# Nanobody mutations against a bacterial deaminase-reductase domain protein

The target was a bacterial bifunctional deaminase-reductase C-terminal domain-containing protein from the Patescibacteria group.

Target sequence: MVTLFNVISADGFIAGKDGSENFIPDDLWPNFLNLCQEYGTLIMGRKTYDVIQSYDKNLLDQFEMLHIRKIVVSGNRNFYPKKEYVVAHSPEDAVTLAPDALVSSGPILNNFLLGSHLVKKVILHEVPTSIKEGIKPFDKDEIILIPIDKSPEIKGVKVREYRIR

Starting nanobody: EVQLVESGGGLVQPGGSLRLSCAASGFTLSDYWMSWVRQAPGKGLEWIGRIDTDGSTKYNPSLESLVTISRDNSKNTLYLQMNSLRAEDTATYYCARIEILGGKVLIILDYWGQGTTVTVSS

This is the structural model for those sequences.
């Protein structure tokens, strides 16, 4: 079973309507990299891959130099990422390859994994900013989360781990 | 300090009724969404329902005909009325305080009571 990870705004969004992650402070990048290194395998959706590829070269290089397995979920047969990425053609294939992976993605992959009972843990980095509208992490409202531990707060960002109902 | 203490559990015959209480301290109960959940032996947690700050309720559809959530703000106490109890309703029952992230997107049960045990047996 996998662990879901998202950075989430105070009002419950993981991206703006345009898919932008501008609300996320740059100084959270090391926290994400450390989390990826801890899990050793990252599963991401195609849109998450595209967002990461758009980062400044220094930030992108830090991510791509991690000694981890990087899996991108895409049903598009014409998707050819850089050579260090592995393509999984379905969420099922990705979880079969890496059943204990960290997942950083949007609602499509998140909803599939949740609905398939493949999620053991959710990690949220909760930023204090409200963006008023955007993309939610799940299609359904009222997802029940149960805190595992007391959360540290780093530069106004709450780092929380949850079991899912 | 925030505390929730459940009471009113015990042995009850099938078809019987029971009212559970949850005494809240360290916060004003009517300022928060509150929830009831249960855990049957060897099973995962099952959501029963919630009561919102305006008094509106929402229930697990499978339990909706059997349960009623209410509160008494003057006593800072939450209630769960259960009717027509069955052996499968044997569980530990918990009240929990809700923190909402994202305007109902995520329901976080941030404080829990110790639970009260209900046994439904002949």
């Amino acid at each position: 079973m996998v662990t879901l990870f998202n950075v989430i705004s105070a009002d419950g969004f993981i991206a703006g309507k345009d898919g932008s992650e501008n609300f996320i402070p740059d100084d959270l990048w090391p926290n994400f990299l450390n989390l990826c290194q801890e899990y050793g395998t990252l599963i991401m959706g195609r849109k998450t891959y595209d967002v990461i590829q758009s980062y400044d070269k220094n930030l992108l290089d830090q991510f791509e130099m991690l000694h981890i397995r990087k899996i991108v979920v895409s049903g598009n047969r014409n998707f050819y990422p850089k050579k260090e990425y592995v393509v999984a053609h379905s969420p099922e294939d990705a979880v079969t390859l890496a059943p204990d992976a960290l997942v950083s993605s949007g609602p499509i992959l998140n909803n599939f994994l949740l609905g398939s009972h493949l999620v053991k843990k959710v990690i949220l980095h909760e930023v204090p900013t409200s963006i008023k509208e955007g993309i939610k992490p799940f299609d359904k409202d009222e997802i029940i989360l149960i805190p595992i531990d007391k959360s540290p707060e780093i530069k106004g960002v709450k780092v929380r781990e949850y079991r899912i109902r | 300090e925030v505390q929730l203490v459940e009471s009113g559990g015990g042995l009850v015959q099938p078809g019987g009724s029971l009212r559970l209480s949850c005494a809240a301290s360290g916060f004003t109960l009517s300022d928060y969404w509150m929830s009831w959940v249960r855990q049957a032996p060897g099973k995962g947690l099952e959501w029963i329902g919630r009561i919102d700050t305006d008094g509106s309720t929402k229930y697990n559809p499978s339990l909706e005909s059997l349960v009623t959530i209410s509160r008494d703000n003057s006593k800072n106490t939450l209630y769960l009325q259960m009717n027509s109890l069955r052996a499968e309703d044997t569980a530990t029952y918990y009240c929990a305080r809700i923190e909402i992230l994202g305007g109902k997107v995520l329901i976080i049960l941030d404080y829990w009571g110790q639970g009260t045990t209900v046994t439904v047996s002949s």

All structures and changes in binding described here came from prediction, not experiment.

Round 1. The mutation K104D reversed a charge in the binder's CDR3 loop, where K104 made a backbone hydrogen bond with target E142. Computed binding went down, and the starting design remained the baseline. The variant could not be placed reliably on the target, though repulsion between aspartate and E142 was a plausible cause.

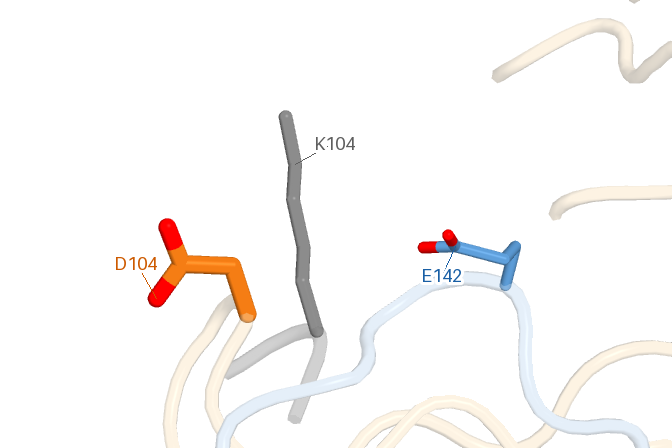
K104D beside target E142, with the old side chain in gray, the new one in orange and the target in blue. Only one of the repeated predictions is pictured each time, with dashes for its possible hydrogen bonds; the text follows the consensus of the predictions, so the two can differ.

Round 2. E99R, K104G and L106I were made together in CDR3. Binder E99 had formed a salt bridge with target R160, K104 had bonded to the E142 backbone, and L106 had rested on F138, I143 and L145. Computed binding went up, and all three entered the baseline. R99 now paired with target E126, despite the positive K158 nearby, G104 only grazed E142, and I106 lay against G12, P137 and F138. Binder G102 also gained a backbone hydrogen bond with target D11. Glycine may have let the loop turn differently, but this round could not separate the three contributions.

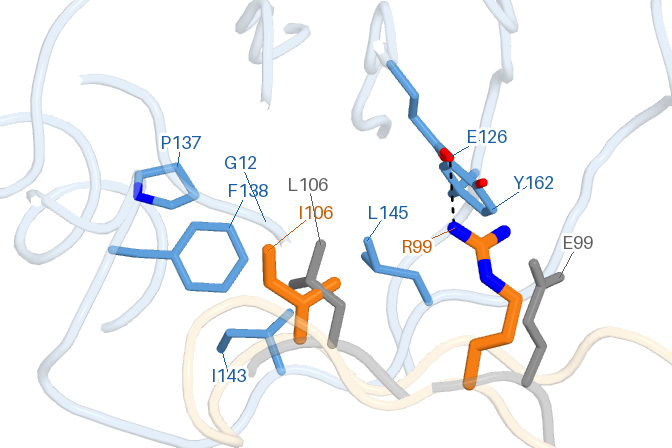
L106I and E99R with target G12, E126, P137, F138, I143, L145 and Y162.

Round 3. R99V replaced the binder arginine paired with target E126, while G103D and G104E replaced two glycines, the first brushing target D11, F13 and K136 and the second E142. Computed binding fell sharply, and the set was discarded. No dependable complex emerged. Removing a salt bridge while adding two acids near acidic target residues probably did harm, as might the loss of glycine's flexibility.

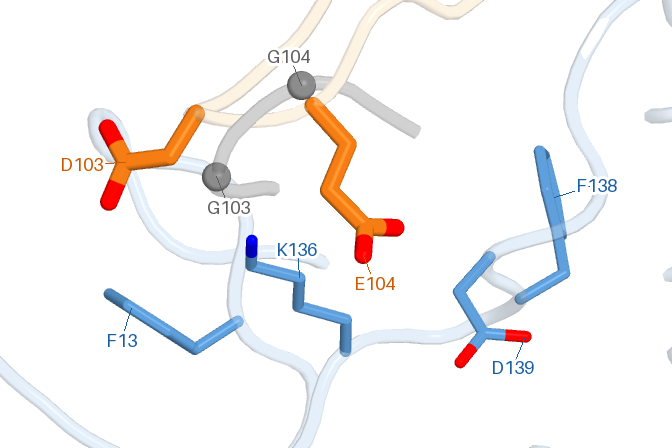
G104E and G103D with target F13, K136, F138 and D139.

Round 4. I108V removed one methyl group from a CDR3 side chain that lay against target L145 and Y162. This sent computed binding far down, so isoleucine stayed. The binder shifted, V108 met target R160 instead, and binder V105 and I107 both lost their backbone hydrogen bonds to target I143. The full isoleucine seemed to help hold the loop in line with the target strand.

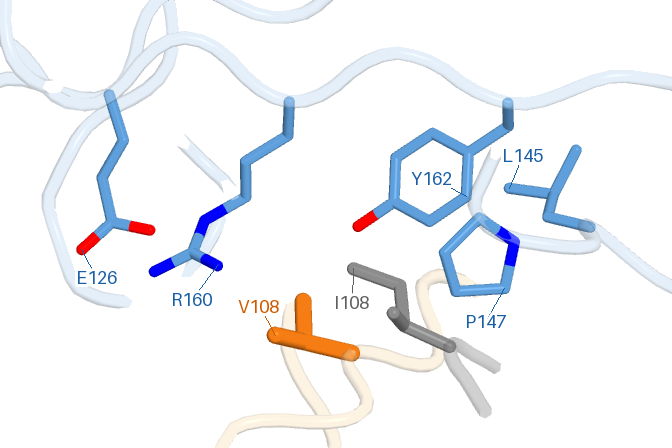
I108V among target E126, L145, P147, R160 and Y162.

Round 5. G103Y put an aromatic ring on a binder position that had only skimmed target D11, F13 and K136. A large drop in computed binding followed, and glycine was kept. With no reliable model of the complex, the cause was uncertain; the turn may have needed glycine's small size or unusual backbone angles.

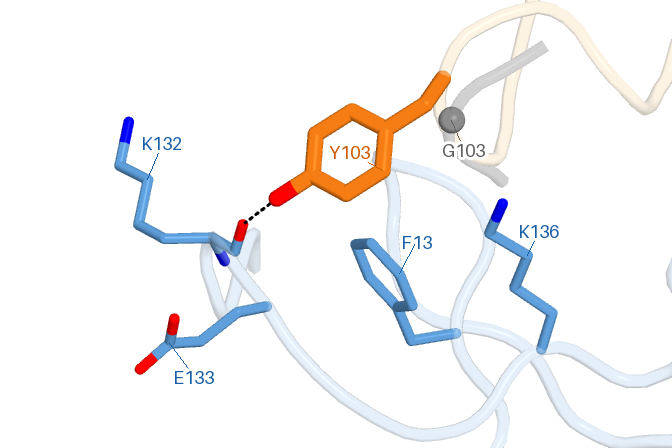
G103Y near target F13, K132, E133 and K136.

Round 6. L109W enlarged a CDR3 residue whose backbone was hydrogen-bonded to target L145. Computed binding went down, leaving the baseline unchanged. Tryptophan kept that bond and reached target I144, I146 and R165, but binder framework residues L45 and W47 lost their contacts with I146 and I144, respectively. Binder V105 also lost its bond to target I143. The ring apparently competed for surface that the binder already covered.

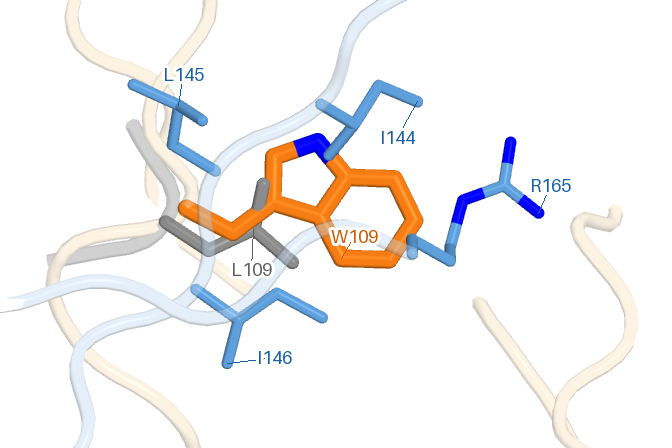
L109W with target I144, L145, I146 and R165.

Round 7. D110E lengthened an acidic CDR3 side chain that had no lasting contact with the target. Computed binding rose, and the mutation was carried forward. The glutamate found no stable partner on the target either, so the contacts did not explain the gain.

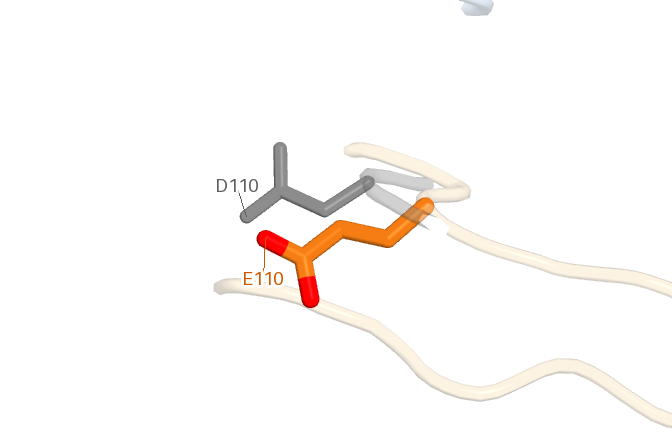
D110E, with no target residue close enough to be drawn.

Round 8. G102Y replaced the binder glycine whose backbone bonded to target D11. Computed binding went down steeply, and the baseline stood. The variant had no trustworthy bound arrangement. A close approach between two backbones probably left little room for a side chain.

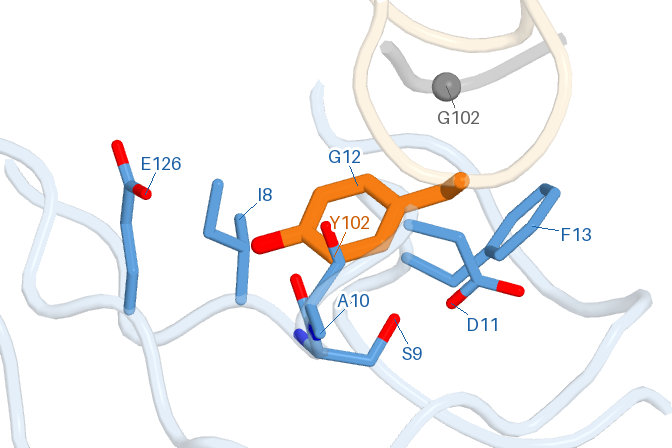
G102Y laid onto the earlier design's pose, with target I8 through F13 and E126.

Round 9. I98T placed a smaller, polar residue at the base of CDR3, where isoleucine had made no persistent target contact. With it computed binding went up, giving a new baseline. T98 likewise stayed off the target. In the binder framework, V37 gained contact with target I144 and Y94 a hydrogen bond to R165, while L45 left I146 and K58 lost its salt bridge to E142. The effect was presumably indirect, perhaps through the way the loop sat against the framework.

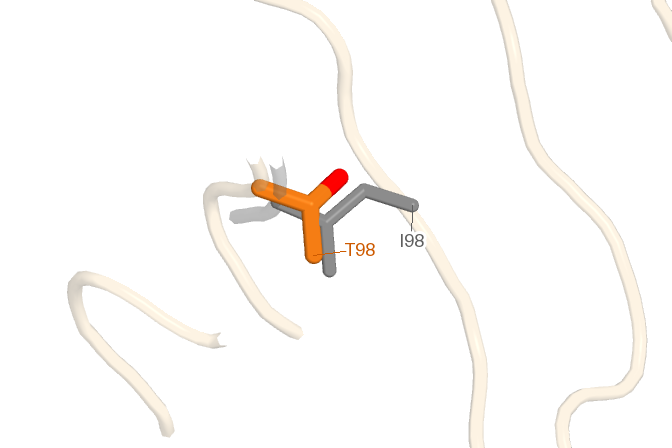
I98T, with no target residue within drawing range.

Round 10. G102A, V105Y and I108F enlarged three binder residues. G102 had bonded to the backbone of target D11, V105 had touched K136 and F138 while bonding to I143, and I108 had rested on P147 and Y162. Computed binding dropped far below the baseline, and none was retained. The complex could not be modelled with confidence. Crowding was a reasonable explanation, though no single mutation could be blamed.

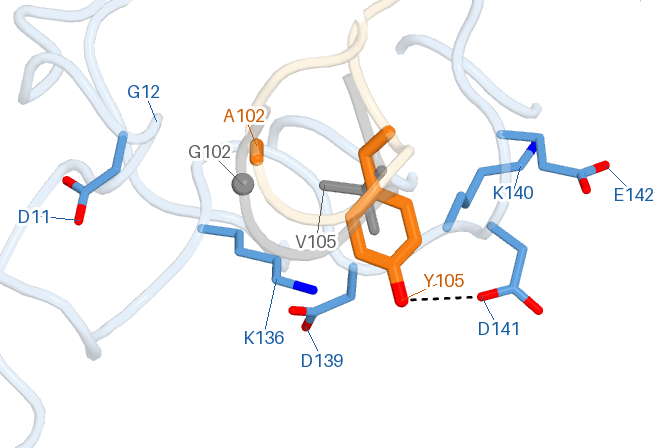
V105Y and G102A with target D11, G12, K136 and D139 through E142.

Round 11. I107L moved the branch point of a binder residue that lay on target E142 and I144 and made backbone hydrogen bonds with I143 and L145. Computed binding went down by a wide margin, so I107 remained. Leucine preserved both bonds and the I144 contact but lost E142. Binder V37 and L45 also came off target I144, and Q39 lost a hydrogen bond to R165. Isoleucine's particular shape likely helped the loop and framework close around I144 together.

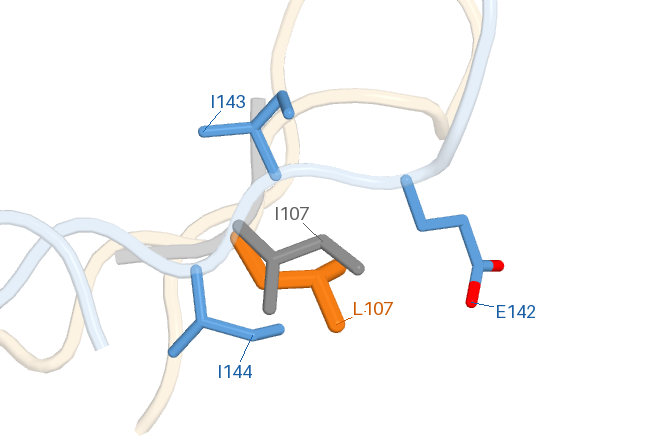
I107L beside target E142, I143 and I144.

Round 12. I106L restored the binder's original leucine where isoleucine had contacted target G12, P137 and F138. Computed binding declined, and isoleucine was kept. Leucine traded G12 for target L145, while binder Q39, Y94 and W112 all lost their hold on target R165. This reversal isolated one mutation from round 2 and supported its value in the current baseline, possibly because isoleucine fitted better beside G12.

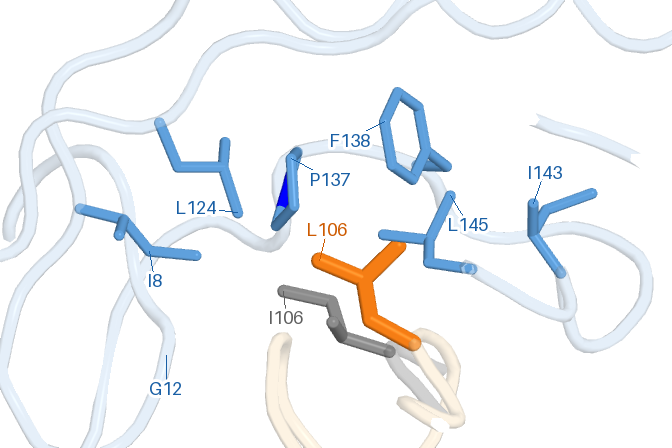
I106L among target I8, G12, L124, P137, F138, I143 and L145.

Round 13. G102N added a polar side chain where the binder's backbone bonded to target D11. The result was a steep fall in computed binding, and the mutation was dropped. N102 lost the bond and made only glancing contact with D11. Together with round 8, this suggested that the position had little tolerance for a side chain, whether aromatic or polar.

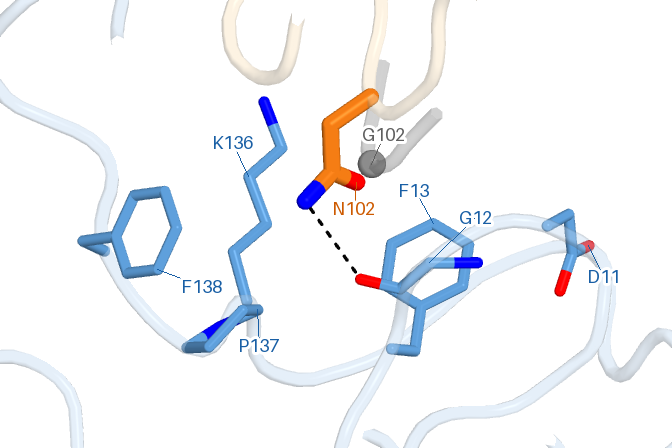
G102N with target D11, G12, F13, K136, P137 and F138.

Round 14. G102Y, G104A and I107V were combined. Binder G102 had bonded to target D11, G104 had grazed E142, and I107 had covered E142 and I144 while pairing with the target strand. Computed binding went far down, and the baseline was unchanged. Y102 merely brushed target D11 and G12, as A104 did K136 and E142. V107 kept its backbone bonds but lost I144. Given round 8, tyrosine alone could have accounted for the drop, leaving the other two effects unresolved.

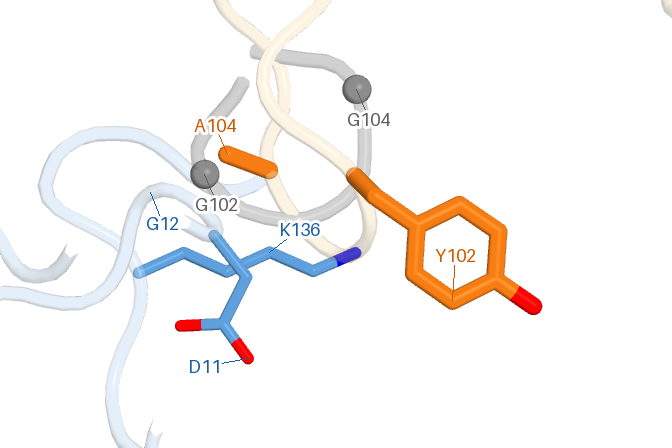
G102Y and G104A near target D11, G12 and K136, with the old binder laid onto the new pose.

Round 15. R99G, L101I and I107V altered the binder residues that had, respectively, paired with target E126, touched D11, and covered E142 and I144. Computed binding fell heavily, and all three were set aside. G99 had no lasting target contact, I101 moved to target L124, and V107 kept I144 and its backbone bonds but lost E142. Binder G102 exchanged its bond to target D11 for one to K136. Losing both the E126 and D11 attachments probably mattered, although the mutations were not tested singly.

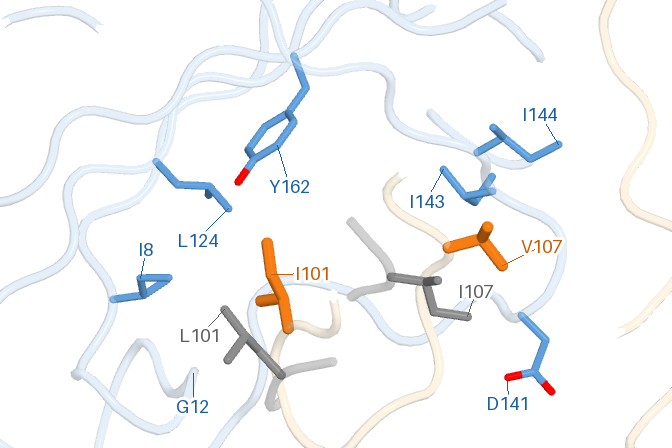
I107V and L101I with target I8, G12, L124, D141, I143, I144 and Y162.

Round 16. V105F enlarged the binder residue that touched target K136 and F138 and bonded to the I143 backbone. Computed binding went down, so valine stayed. Phenylalanine kept K136 and the backbone bond but left F138 for the charged target residues D139, K140 and D141. Binder L101 and G102 both lost their hold on target D11. The ring seemed to gain poorly matched polar surface while disturbing the rest of the loop.

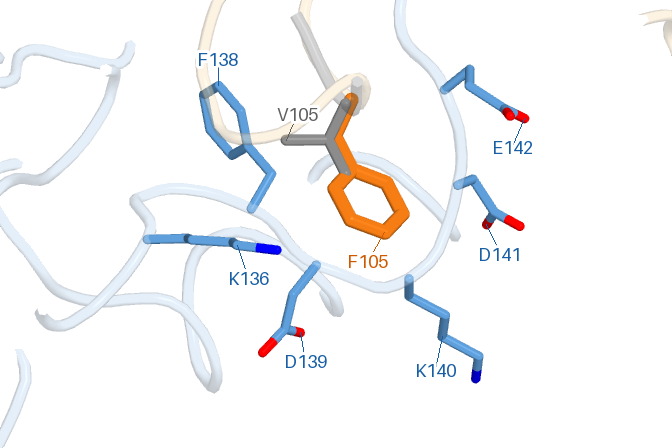
V105F with target K136 and F138 through E142.

The best design was the baseline from round 9, carrying I98T, E99R, K104G, L106I and D110E. Its computed binding was far above that of the starting nanobody, and its interface was predicted with confidence.

Final nanobody: EVQLVESGGGLVQPGGSLRLSCAASGFTLSDYWMSWVRQAPGKGLEWIGRIDTDGSTKYNPSLESLVTISRDNSKNTLYLQMNSLRAEDTATYYCARTRILGGGVIIILEYWGQGTTVTVSS

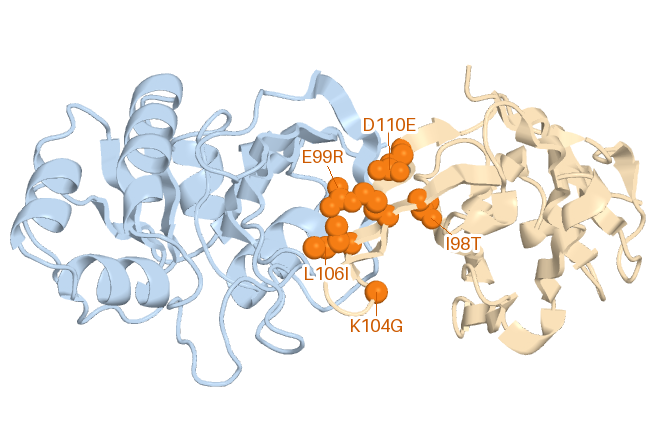
The whole final complex, with the target in pale blue, the binder in pale orange and the side chains that differ from the start as orange spheres.

The predictions favored a CDR3 that paired with the target strand at I143 and L145 through the backbones of binder V105, I107 and L109. Along this stretch they preferred closely fitted aliphatic side chains: valine at 105 against target K136 and F138, isoleucine at 106 against G12, P137 and F138, isoleucine at 107 over E142 and I144, and isoleucine at 108 against P147 and Y162. Leucine at 109 appeared to leave room for the binder framework, where V37, L45 and W47 gathered around target I144, W112 covered I146, and Q39, L45 and Y94 hydrogen-bonded to R165.

Earlier in the loop, the predictions favored glycine at binder 102, bonded to target D11, and at 103. Glycine at 104 and arginine at 99, paired with target E126, belonged to the preferred design, though neither was tested alone. Binder T98 and E110 helped without steady target contacts. The changes to avoid were added bulk or acidic residues in the glycine turn, large rings at 105 or 109, and even conservative swaps of the three isoleucines, where moving or removing one methyl group lowered computed binding.